# Reading an Interface One Swap at a Time: A Minibinder Against an HNH Nuclease Domain

Target, an HNH nuclease domain-containing protein from unclassified Streptomyces: MTTCSVPDCGKKHHAHGYCGGHAKNWRRHGVAVLPKPTLIERVMAKVDKSGPVSPERPELGPCWIWTGYRMPFGHGQVKRGSGLGGALVHRVVYEHAVGEVPAGLELDHLCRVPACCNPKHLEPVTHAENVRRGIAVQRRRETAAAKTHCPSGHPYSGANLRITPLGTRRCKACQREWGQRKTAANRAVTK

Starting minibinder, the first parent: MDLDRSQLKGYSDEEIRIVRDAALYFARLGAYNTADYIFLIAQNKPGDSFREAIREYIKEVEQ

Predicted complex (target, then binder):
């Protein structure tokens, strides 16, 4: 019985010296074995660079949202292959674009979006600093949630409260006032 | 939190509980990056060494 000509394949011959799978590649592409995509190529295929812009840090620009497997608290994970285990997507992208993360450091998300892998949104910090920042973010969220009124004095309740898809509270009265000021300014400059 | 047990194949129920409890400790503090990293350590360090790896990481986090 003949076997596939691809080294280490070992499957039964099907056509053209190859097993069914390698023969299909040969027929379609002229080679039995296609080049393997690199880790970064596999990652970038599942990245959406048109993600949200942080309302707190708009200068960072849009998030790059990982669309593959997400860990329990939202960070992206990709398998490295060949028994090498999993890797954090944001680290793979950062190290490709910027450089190796120094020993003892890990990456913090300045945008606070765990699925984001935009290198401009990532900062190397110590493990202890990363924990401290996470605690500080949680405390700010709890303080903000305890507030009953927006900075202009409108209530965060009833018909005046809108919750964005990201979970942020918005004051409808402030949004109306901004629109009214914009309209008044536009009227002032037109004849 | 419901863990996806397919991501921790080969671990006993006790081992999965250790990972979950460690990750949840930090998640309750708001340290979600740390919590997910503990989960990654468990996935990458199967067998006898995973407890040591998690303990060593927690020491770095807590100084």
């Amino acid at each position: 019985m003949t076997t596939c000509s691809v080294p280490d394949c070992g499957k039964k011959h099907h056509a053209h010296g190859y097993c069914g799978g390698h023969a299909k590649n040969w027929r379609r592409h002229g080679v039995a074995v296609l080049p393997k995509p690199t880790l970064i190529e596999r990652v970038m295929a599942k990245v959406d660079k048109s993600g949200p812009v942080s309302p707190e840090r708009p200068e960072l620009g849009p998030c790059w949202i990982w669309t593959g497997y997400r860990m329990p608290f939202g960070h992206g994970q990709v398998k490295r292959g060949s028994g090498l285990g999993g890797a954090l997507v944001h680290r793979v992208v950062y190290e490709h674009a910027v450089g190796e993360v120094p020993a003892g450091l890990e990456l913090d998300h300045l945008c606070r979006v765990p699925a984001c892998c935009n290198p401009k949104h990532l900062e190397p910090v110590t493990h202890a600093e990363n924990v401290r920042r996470g605690i500080a973010v949680q405390r700010r969220r709890e303080t903000a949630a305890a507030k009953t009124h927006c900075p202009s004095g409108h209530p965060y309740s009833g018909a005046n409260l809108r919750i964005t898809p990201l979970g942020t509270r918005r004051c409808k009265a402030c949004q109306r006032e901004w629109g009214q000021r914009k309209t008044a300014a536009n009227r002032a400059v037109t004849k | 939190m419901d863990l996806d047990r397919s991501q921790l194949k080969g671990y006993s129920d006790e081992e999965i509980r250790i990972v979950r409890d460690a990750a949840l400790y930090f998640a309750r503090l708001g340290a979600y990056n740390t919590a997910d990293y503990i989960f990654l350590i468990a996935q990458n360090k199967p067998g006898d060494s995973f407890r040591e790896a998690i303990r060593e990481y927690i020491k770095e986090v807590e100084q």

## The site

The structures and outcomes here are computed, not measured: each effect comes from comparing how a structure prediction model rates the mutant's interface and the parent's.

The binder is a small helical protein, and its second helix does most of the work. On that helix, Asp36 hydrogen-bonds to the target's His75 side chain and to the backbone of the target's Phe73, Gly74 and His75. Leu40 rests on the target's Gln77, Gly86 and Leu88, while Phe39 covers the target's Met71 and Pro72. Asn33 lies by the target's His75 and hydrogen-bonds to the backbone of Leu107. At the edges, the binder's Leu29 meets the target's Ile135, and the third helix brings Tyr57, Glu60 and Val61 to the target's His127. The site thus mixes greasy patches with exposed backbone, histidines and acidic residues.

## 1. Y32L/T34A/L40T

Y32L/T34A/L40T, when placed in the parent, is predicted to shift binding to the target strongly and unfavorably. The parent stays. All three swaps are on the second helix. Leu32 still rests on the target's Phe73, but Ala34 nearly loses the target's Val131. Thr40 keeps only faint contact with the target's Leu88 and Met71, where Leu40 had covered Gln77, Gly86 and Leu88. A likely contributor is the loss of nonpolar surface at position 40, though the swaps were not separated.

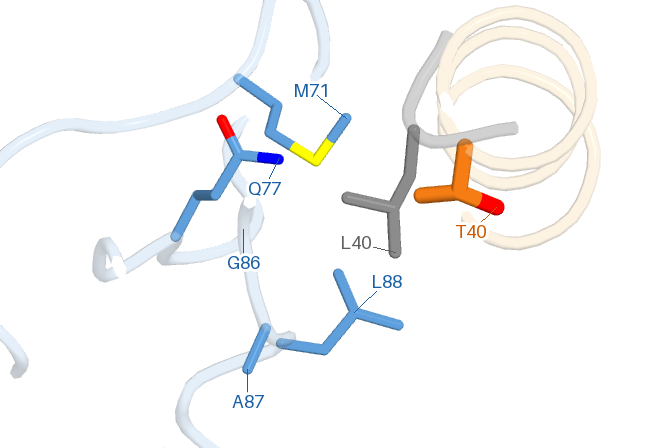
Close-up of L40T, with the old side chain in gray, the new one in orange and the target's Met71, Gln77, Gly86, Ala87 and Leu88 in blue. The close-ups each come from a single predicted structure, whose polar contacts are dashed; the description keeps to bonds found in a majority of the models.

## 2. A35L/D36H

Benchmarked against the parent, the A35L/D36H mutant is predicted to rank far lower for binding, so the parent stays. In the parent, Ala35 touches the target's Phe73, and Asp36 hydrogen-bonds to the target's His75 side chain and to the backbone from Phe73 to His75. The model finds no reliable placement for the mutant, so there are no new contacts to compare. Histidine lacks aspartate's negative charge, which may cost it those hydrogen bonds; the larger Leu35 could also contribute.

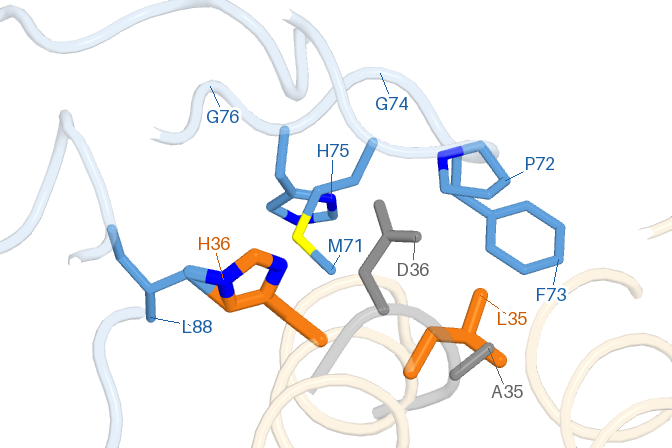
Close-up of D36H and A35L beside the target's Met71, Phe73, Gly74, His75 and Leu88.

## 3. L29D/A31V/Y37V

The binder bearing L29D/A31V/Y37V is predicted to stick to the target much worse than the parent, which is retained. Leu29, at the end of the first helix, rests on the target's Ile135; Ala31, in the following loop, touches the target's Val131; Tyr37, on the second helix, covers the target's Leu88. The mutant's placement is unreliable, so the fate of these contacts is unknown. L29D puts a charge where the parent meets a greasy isoleucine, a plausible part of the problem.

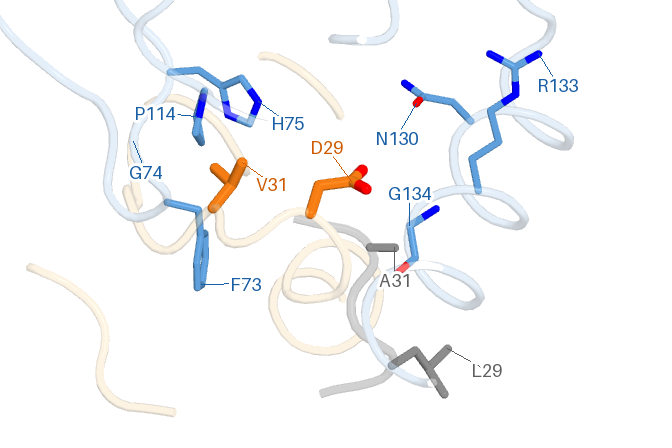
A31V and L29D laid onto the parent's pose, near the target's His75, Asn130, Arg133 and Gly134.

## 4. L29D/L40Q/Q63S

Our calculations indicate that L29D/L40Q/Q63S strongly disfavors complex formation with the target. The parent carries on. Leu29 and Leu40 both make nonpolar contacts, with the target's Ile135 and with its Gln77, Gly86 and Leu88 respectively. Gln63, at the binder's tail, only grazes the target's Ala128. Again the model cannot place the mutant dependably. Putting polar side chains at two greasy contacts probably hurts, but the result cannot be divided between them.

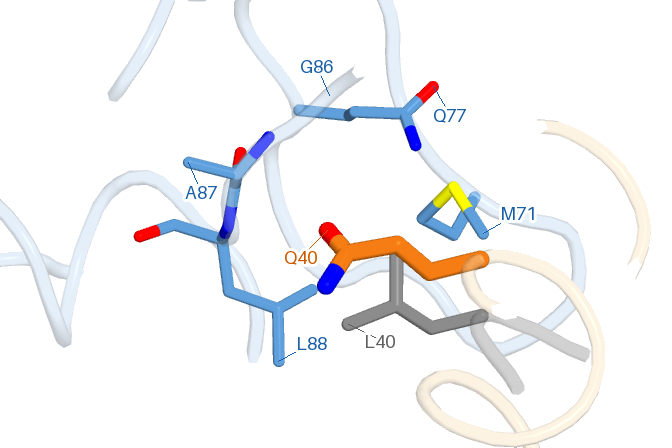
Close-up of L40Q among the target's Met71, Gln77, Gly86, Ala87 and Leu88.

## 5. Q7F/N33E/V61I

Q7F/N33E/V61I, when placed in the parent, is predicted to shift binding to the target favorably, and this mutant becomes the new parent. Phe7, in the leading loop, spreads from the target's Tyr69 onto Met71 and Pro72. On the second helix, Glu33 gives up Asn33's hydrogen bond to the backbone of the target's Leu107 but gains one to the target's His90. Ile61, on the third helix, keeps the target's His127 and loses Val131. The broader nonpolar surface of Phe7 may help, but no single swap can claim the gain.

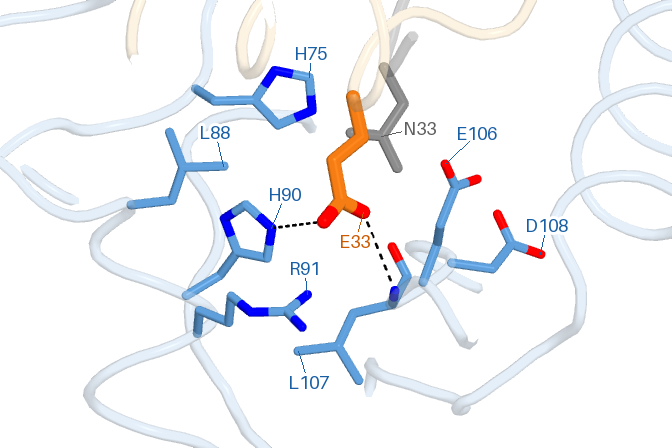
Close-up of N33E near the target's His75, His90, Arg91, Glu106, Leu107 and Asp108.

## 6. A31L/E33K/L40M

Benchmarked against the parent, the A31L/E33K/L40M mutant is predicted to rank far lower for binding, and the parent stands. Yet many contacts survive. Leu31 now rests firmly on the target's Val131. Lys33 trades the hydrogen bond to the target's His90 for one to the backbone of Leu107. Met40 still covers the target's Gly86, Ala87 and Leu88 but leaves Gln77. Elsewhere, Thr34 loses its hydrogen bond to the target's Glu106. The reversed charge at position 33 may be unwelcome beside the target's histidines, but the contacts do not fully explain so large a drop.

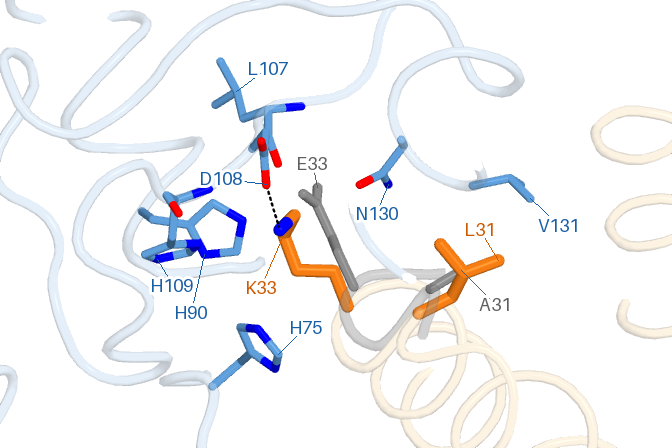
Close-up of E33K and A31L with the target's His75, His90, Leu107, Asn130 and Val131.

## 7. A35V/I61V

The binder bearing A35V/I61V is predicted to stick to the target much worse than the parent, which is kept. Val35 still touches the target's Phe73, and Val61 regains the target's Val131 while holding His127. The whole binder shifts, however, and its leading loop suffers: Met1 and Leu3 leave the target's Pro72, and Phe7 leaves Tyr69. The extra bulk of Val35 in the middle of the interface may push the binder out of place, though I61V changed alongside it.

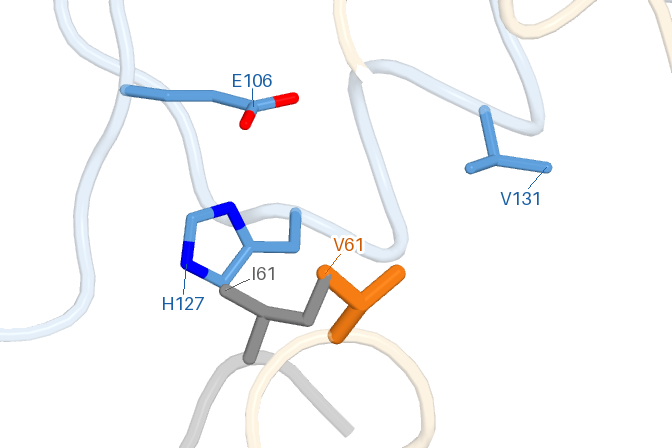
Close-up of I61V beside the target's Glu106, His127 and Val131.

## 8. M1Y/E62Q

Our calculations indicate that M1Y/E62Q is about neutral toward complex formation with the target, so the parent is unchanged. Met1, at the start of the chain, rests on the target's Pro72 and Phe73. Tyr1 stays on Phe73 and hydrogen-bonds to the backbone of Pro72. Glu62, on the third helix, has only a faint contact with the target's His127, and Gln62 has none of note. Tyrosine probably replaces methionine's nonpolar surface well enough to leave the balance even.

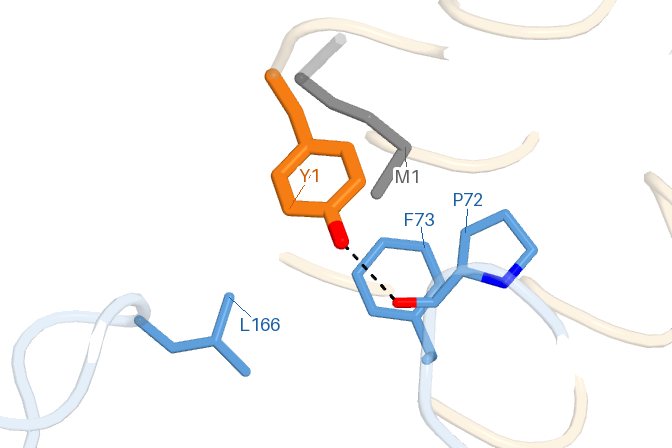
Close-up of M1Y with the target's Pro72, Phe73 and Leu166.

## 9. G30T/D36H/I61T

G30T/D36H/I61T, when placed in the parent, is predicted to shift binding to the target strongly and unfavorably. The parent remains. Gly30, in the loop after the first helix, lies close to the target's Gly134; Asp36 holds the target's His75 and the nearby backbone; Ile61 rests on the target's His127. The model does not settle on a trustworthy arrangement for the mutant. As before, replacing the acidic Asp36 with histidine is a reasonable suspect, but it again has company.

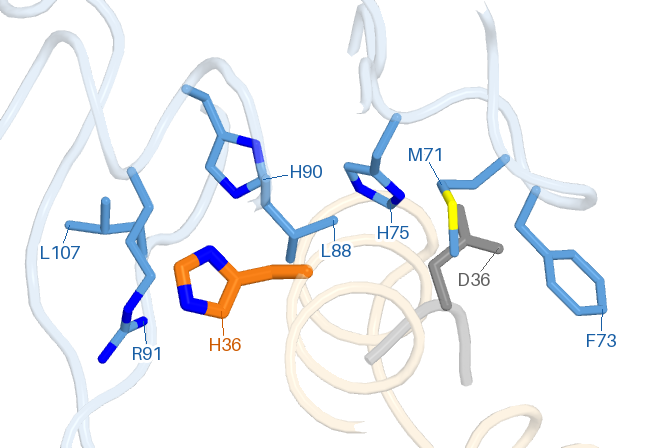
D36H laid onto the parent's pose, near the target's Met71, Phe73, His75, His90 and Arg91.

## 10. Y37F/L40E

Benchmarked against the parent, the Y37F/L40E mutant is predicted to rank far lower for binding and is set aside. Tyr37 and Leu40, neighbors on one face of the second helix, both rest on the target's Leu88, and Leu40 also covers Gln77, Gly86 and Ala87. No dependable placement emerges for the mutant. Y37F removes only a hydroxyl, whereas L40E puts a charge on a greasy contact, so L40E is the likelier culprit, though this remains untested.

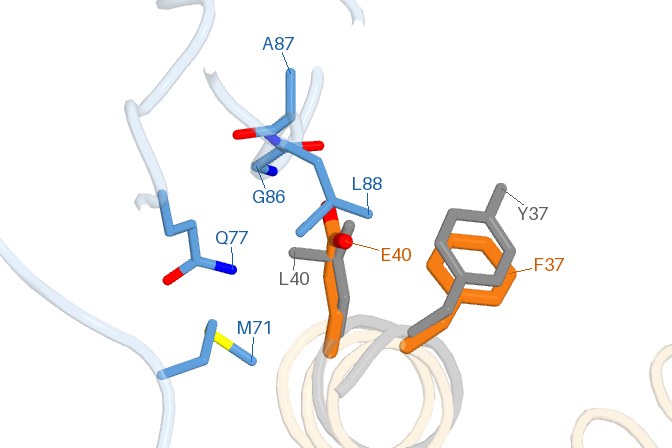
Close-up of L40E and Y37F against the target's Met71, Gln77, Gly86, Ala87 and Leu88.

## 11. I16R/T34A

The binder bearing I16R/T34A is predicted to stick to the target better than the parent, and it takes over as parent. Position 16, on the first helix, has no lasting target contact before or after. Ala34 gives up Thr34's hydrogen bond to the target's Glu106 and its contact with His127. Phe7 also lets go of the target's Tyr69 and Met71. In return, Leu29 regains the target's Ile135 and Glu33 hydrogen-bonds to the target's Asn130. These mixed changes do not clearly explain the gain.

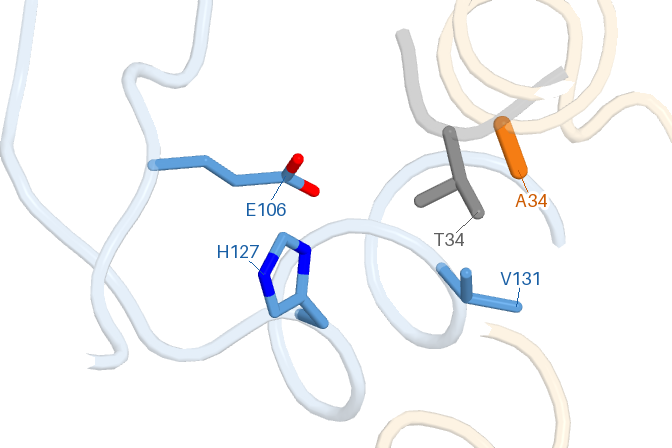
Close-up of T34A near the target's Glu106, His127 and Val131.

## 12. Y37H/F39Y

Our calculations indicate that Y37H/F39Y disfavors complex formation with the target, so the parent holds its place. Tyr37 rests on the target's Leu88 and His127; His37 loses Leu88 and only brushes His127 and Glu106. Tyr39 keeps Phe39's contacts with the target's Pro72 and Phe73. The loss of nonpolar contact with Leu88 probably matters, but the added hydroxyl at position 39 cannot be ruled out.

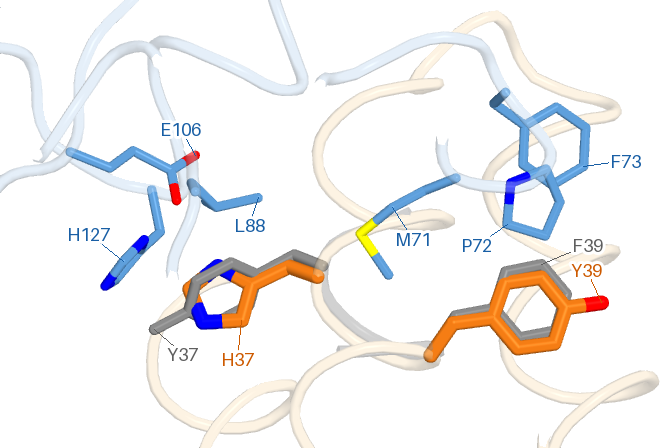
Close-up of F39Y and Y37H with the target's Pro72, Phe73, Leu88, Glu106 and His127.

## 13. L29I/L40N

L29I/L40N, when placed in the parent, is predicted to shift binding to the target strongly and unfavorably, leaving the parent as it was. Leu29 rests on the target's Ile135, and Leu40 on its Gln77, Gly86 and Leu88. The mutant has no placement worth trusting. L29I keeps a nonpolar side chain of the same size, while L40N puts a polar amide on a greasy contact, so L40N seems the more likely source of trouble.

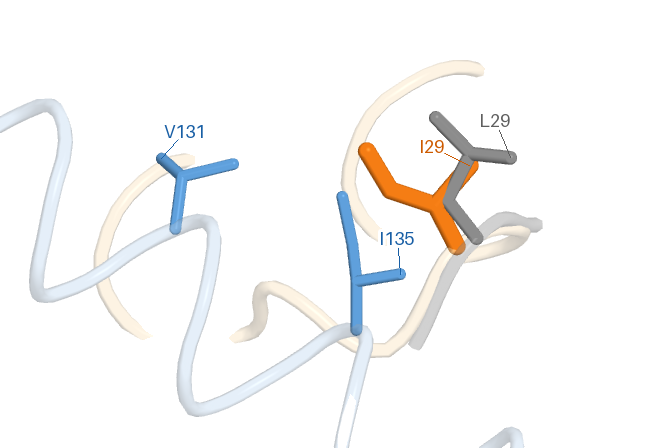
L29I laid onto the parent's pose, beside the target's Val131 and Ile135.

## 14. A27Y/E33Y

Benchmarked against the parent, the A27Y/E33Y mutant is predicted to rank lower for binding, and the parent continues. Tyr27, on the first helix, still touches the target's Phe73, but the binder's Tyr32 loses that residue. Glu33 had hydrogen-bonded to the target's Asn130 while sitting uncomfortably near the acidic Glu106 and Asp108. Tyr33 removes that like-charge clash and reaches the target's His75, Leu88, His90 and Glu106, yet the outcome is still worse. Losing glutamate's charge and hydrogen bond may outweigh the added surface.

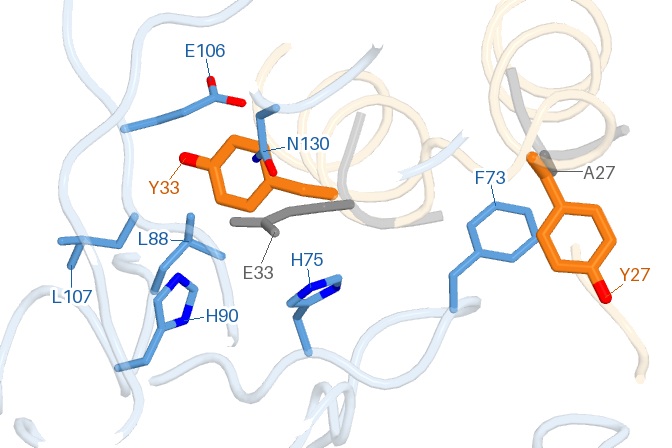
Close-up of E33Y and A27Y near the target's Phe73, His75, His90, Glu106 and Asn130.

## 15. A27L/F39V/Y57N

The binder bearing A27L/F39V/Y57N is predicted to stick to the target much worse than the parent, which stays in place. Leu27 keeps the target's Phe73. Val39 shifts from the target's Pro72 and Phe73 to Met71 and Pro72, and Asn57, on the third helix, nearly loses the target's His127. Tyr37 also leaves the target's Leu88. Replacing two aromatic side chains with smaller ones probably thins the interface, but the share of each swap is unknown.

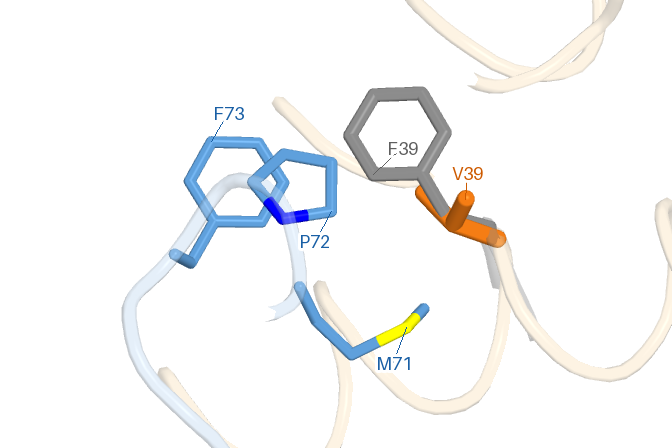
Close-up of F39V with the target's Met71, Pro72 and Phe73.

## 16. L24S/F39Q

Our calculations indicate that L24S/F39Q disfavors complex formation with the target, and the parent is retained. Leu24, on the first helix, makes only slight contact with the target's Phe73, and Ser24 makes none that lasts. Gln39 stays on the target's Pro72 but loses Phe73. Phe7 gains the target's Met71, without rescuing the mutant. A polar, non-aromatic side chain at position 39 probably suits this greasy patch poorly.

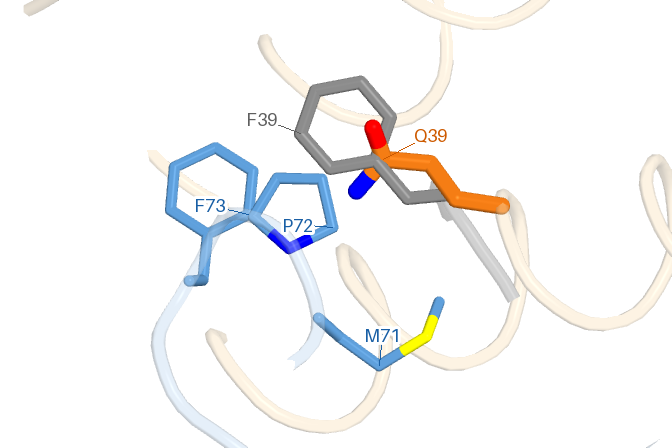
Close-up of F39Q against the target's Met71, Pro72 and Phe73.

## 17. Y37Q/K45N

Y37Q/K45N, when placed in the parent, is predicted to shift binding to the target favorably, and this mutant replaces the parent. Gln37 keeps the target's Leu88 and gives up His127, which Phe26 now covers. Position 45, in the loop after the second helix, has no lasting target contact either way. Glu33 leaves the target's His75 and is no longer in a like-charge clash with Glu106. Easing that repulsion may help, but the contacts do not show which swap brings it about.

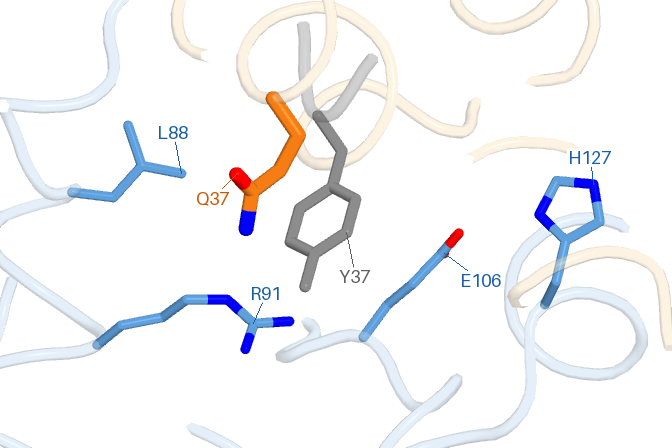
Close-up of Y37Q near the target's Leu88, Arg91, Glu106 and His127.

## The final design

The last mutant is the overall best, predicted to bind far better than the starting design. It carries Q7F, I16R, N33E, T34A, Y37Q, K45N and V61I: MDLDRSFLKGYSDEERRIVRDAALYFARLGAYEAADQIFLIAQNNPGDSFREAIREYIKEIEQ

In its modelled interface, Glu33 forms a salt bridge with the target's Arg91 and hydrogen-bonds to the backbone of Leu107, while Asp36 and Leu40 keep their original roles.

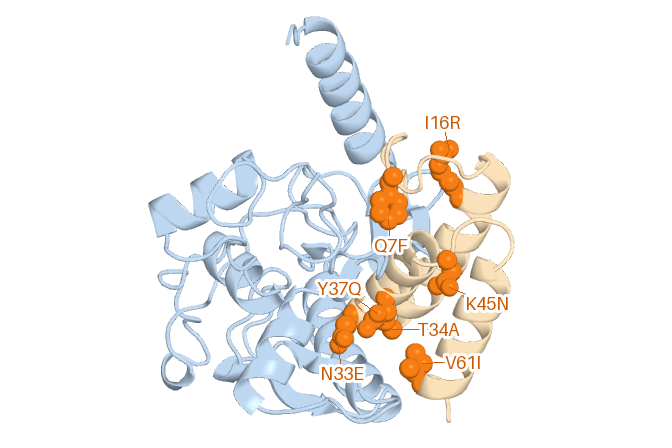
The whole final complex, with the target in pale blue, the binder in pale orange and the side chains that differ from the start as orange spheres.

## What this target wants from a binder

The predictions favor a second helix that combines one acidic anchor with a greasy face. Position 36 needs aspartate, for the target's His75 and the backbone beside it; both mutants with histidine there fail badly. Position 40 wants leucine against the target's Gly86 and Leu88. Thr, Gln, Glu, Asn and even Met all appear in much weaker mutants, though always with other swaps. Position 39 favors phenylalanine on the target's Pro72 and Phe73, since Tyr, Val and Gln all come with losses.

Position 33 seems to suit glutamate, near the target's His90 and Arg91, provided it avoids the acidic Glu106 and Asp108; Lys and Tyr both appear in losing mutants. Position 37 accepts glutamine or tyrosine against the target's Leu88, while Val, Phe and His fare worse in company. Positions 27 and 35, facing the target's Phe73, are best left as alanine, as every larger side chain tried there came with a loss. Leucine is the safe choice at 29, and aspartate there looks especially risky.

Around the edges, Phe7 and Ile61 arrived with a gain, and Tyr can stand in for Met1 at little cost. Ala34 appears in both a losing and a winning mutant, so it is tolerated rather than proven helpful. Because every mutant combined swaps, these are leanings to test one at a time. The main things to avoid are polar or charged groups on the greasy patch, extra bulk against Phe73, and the loss of Asp36.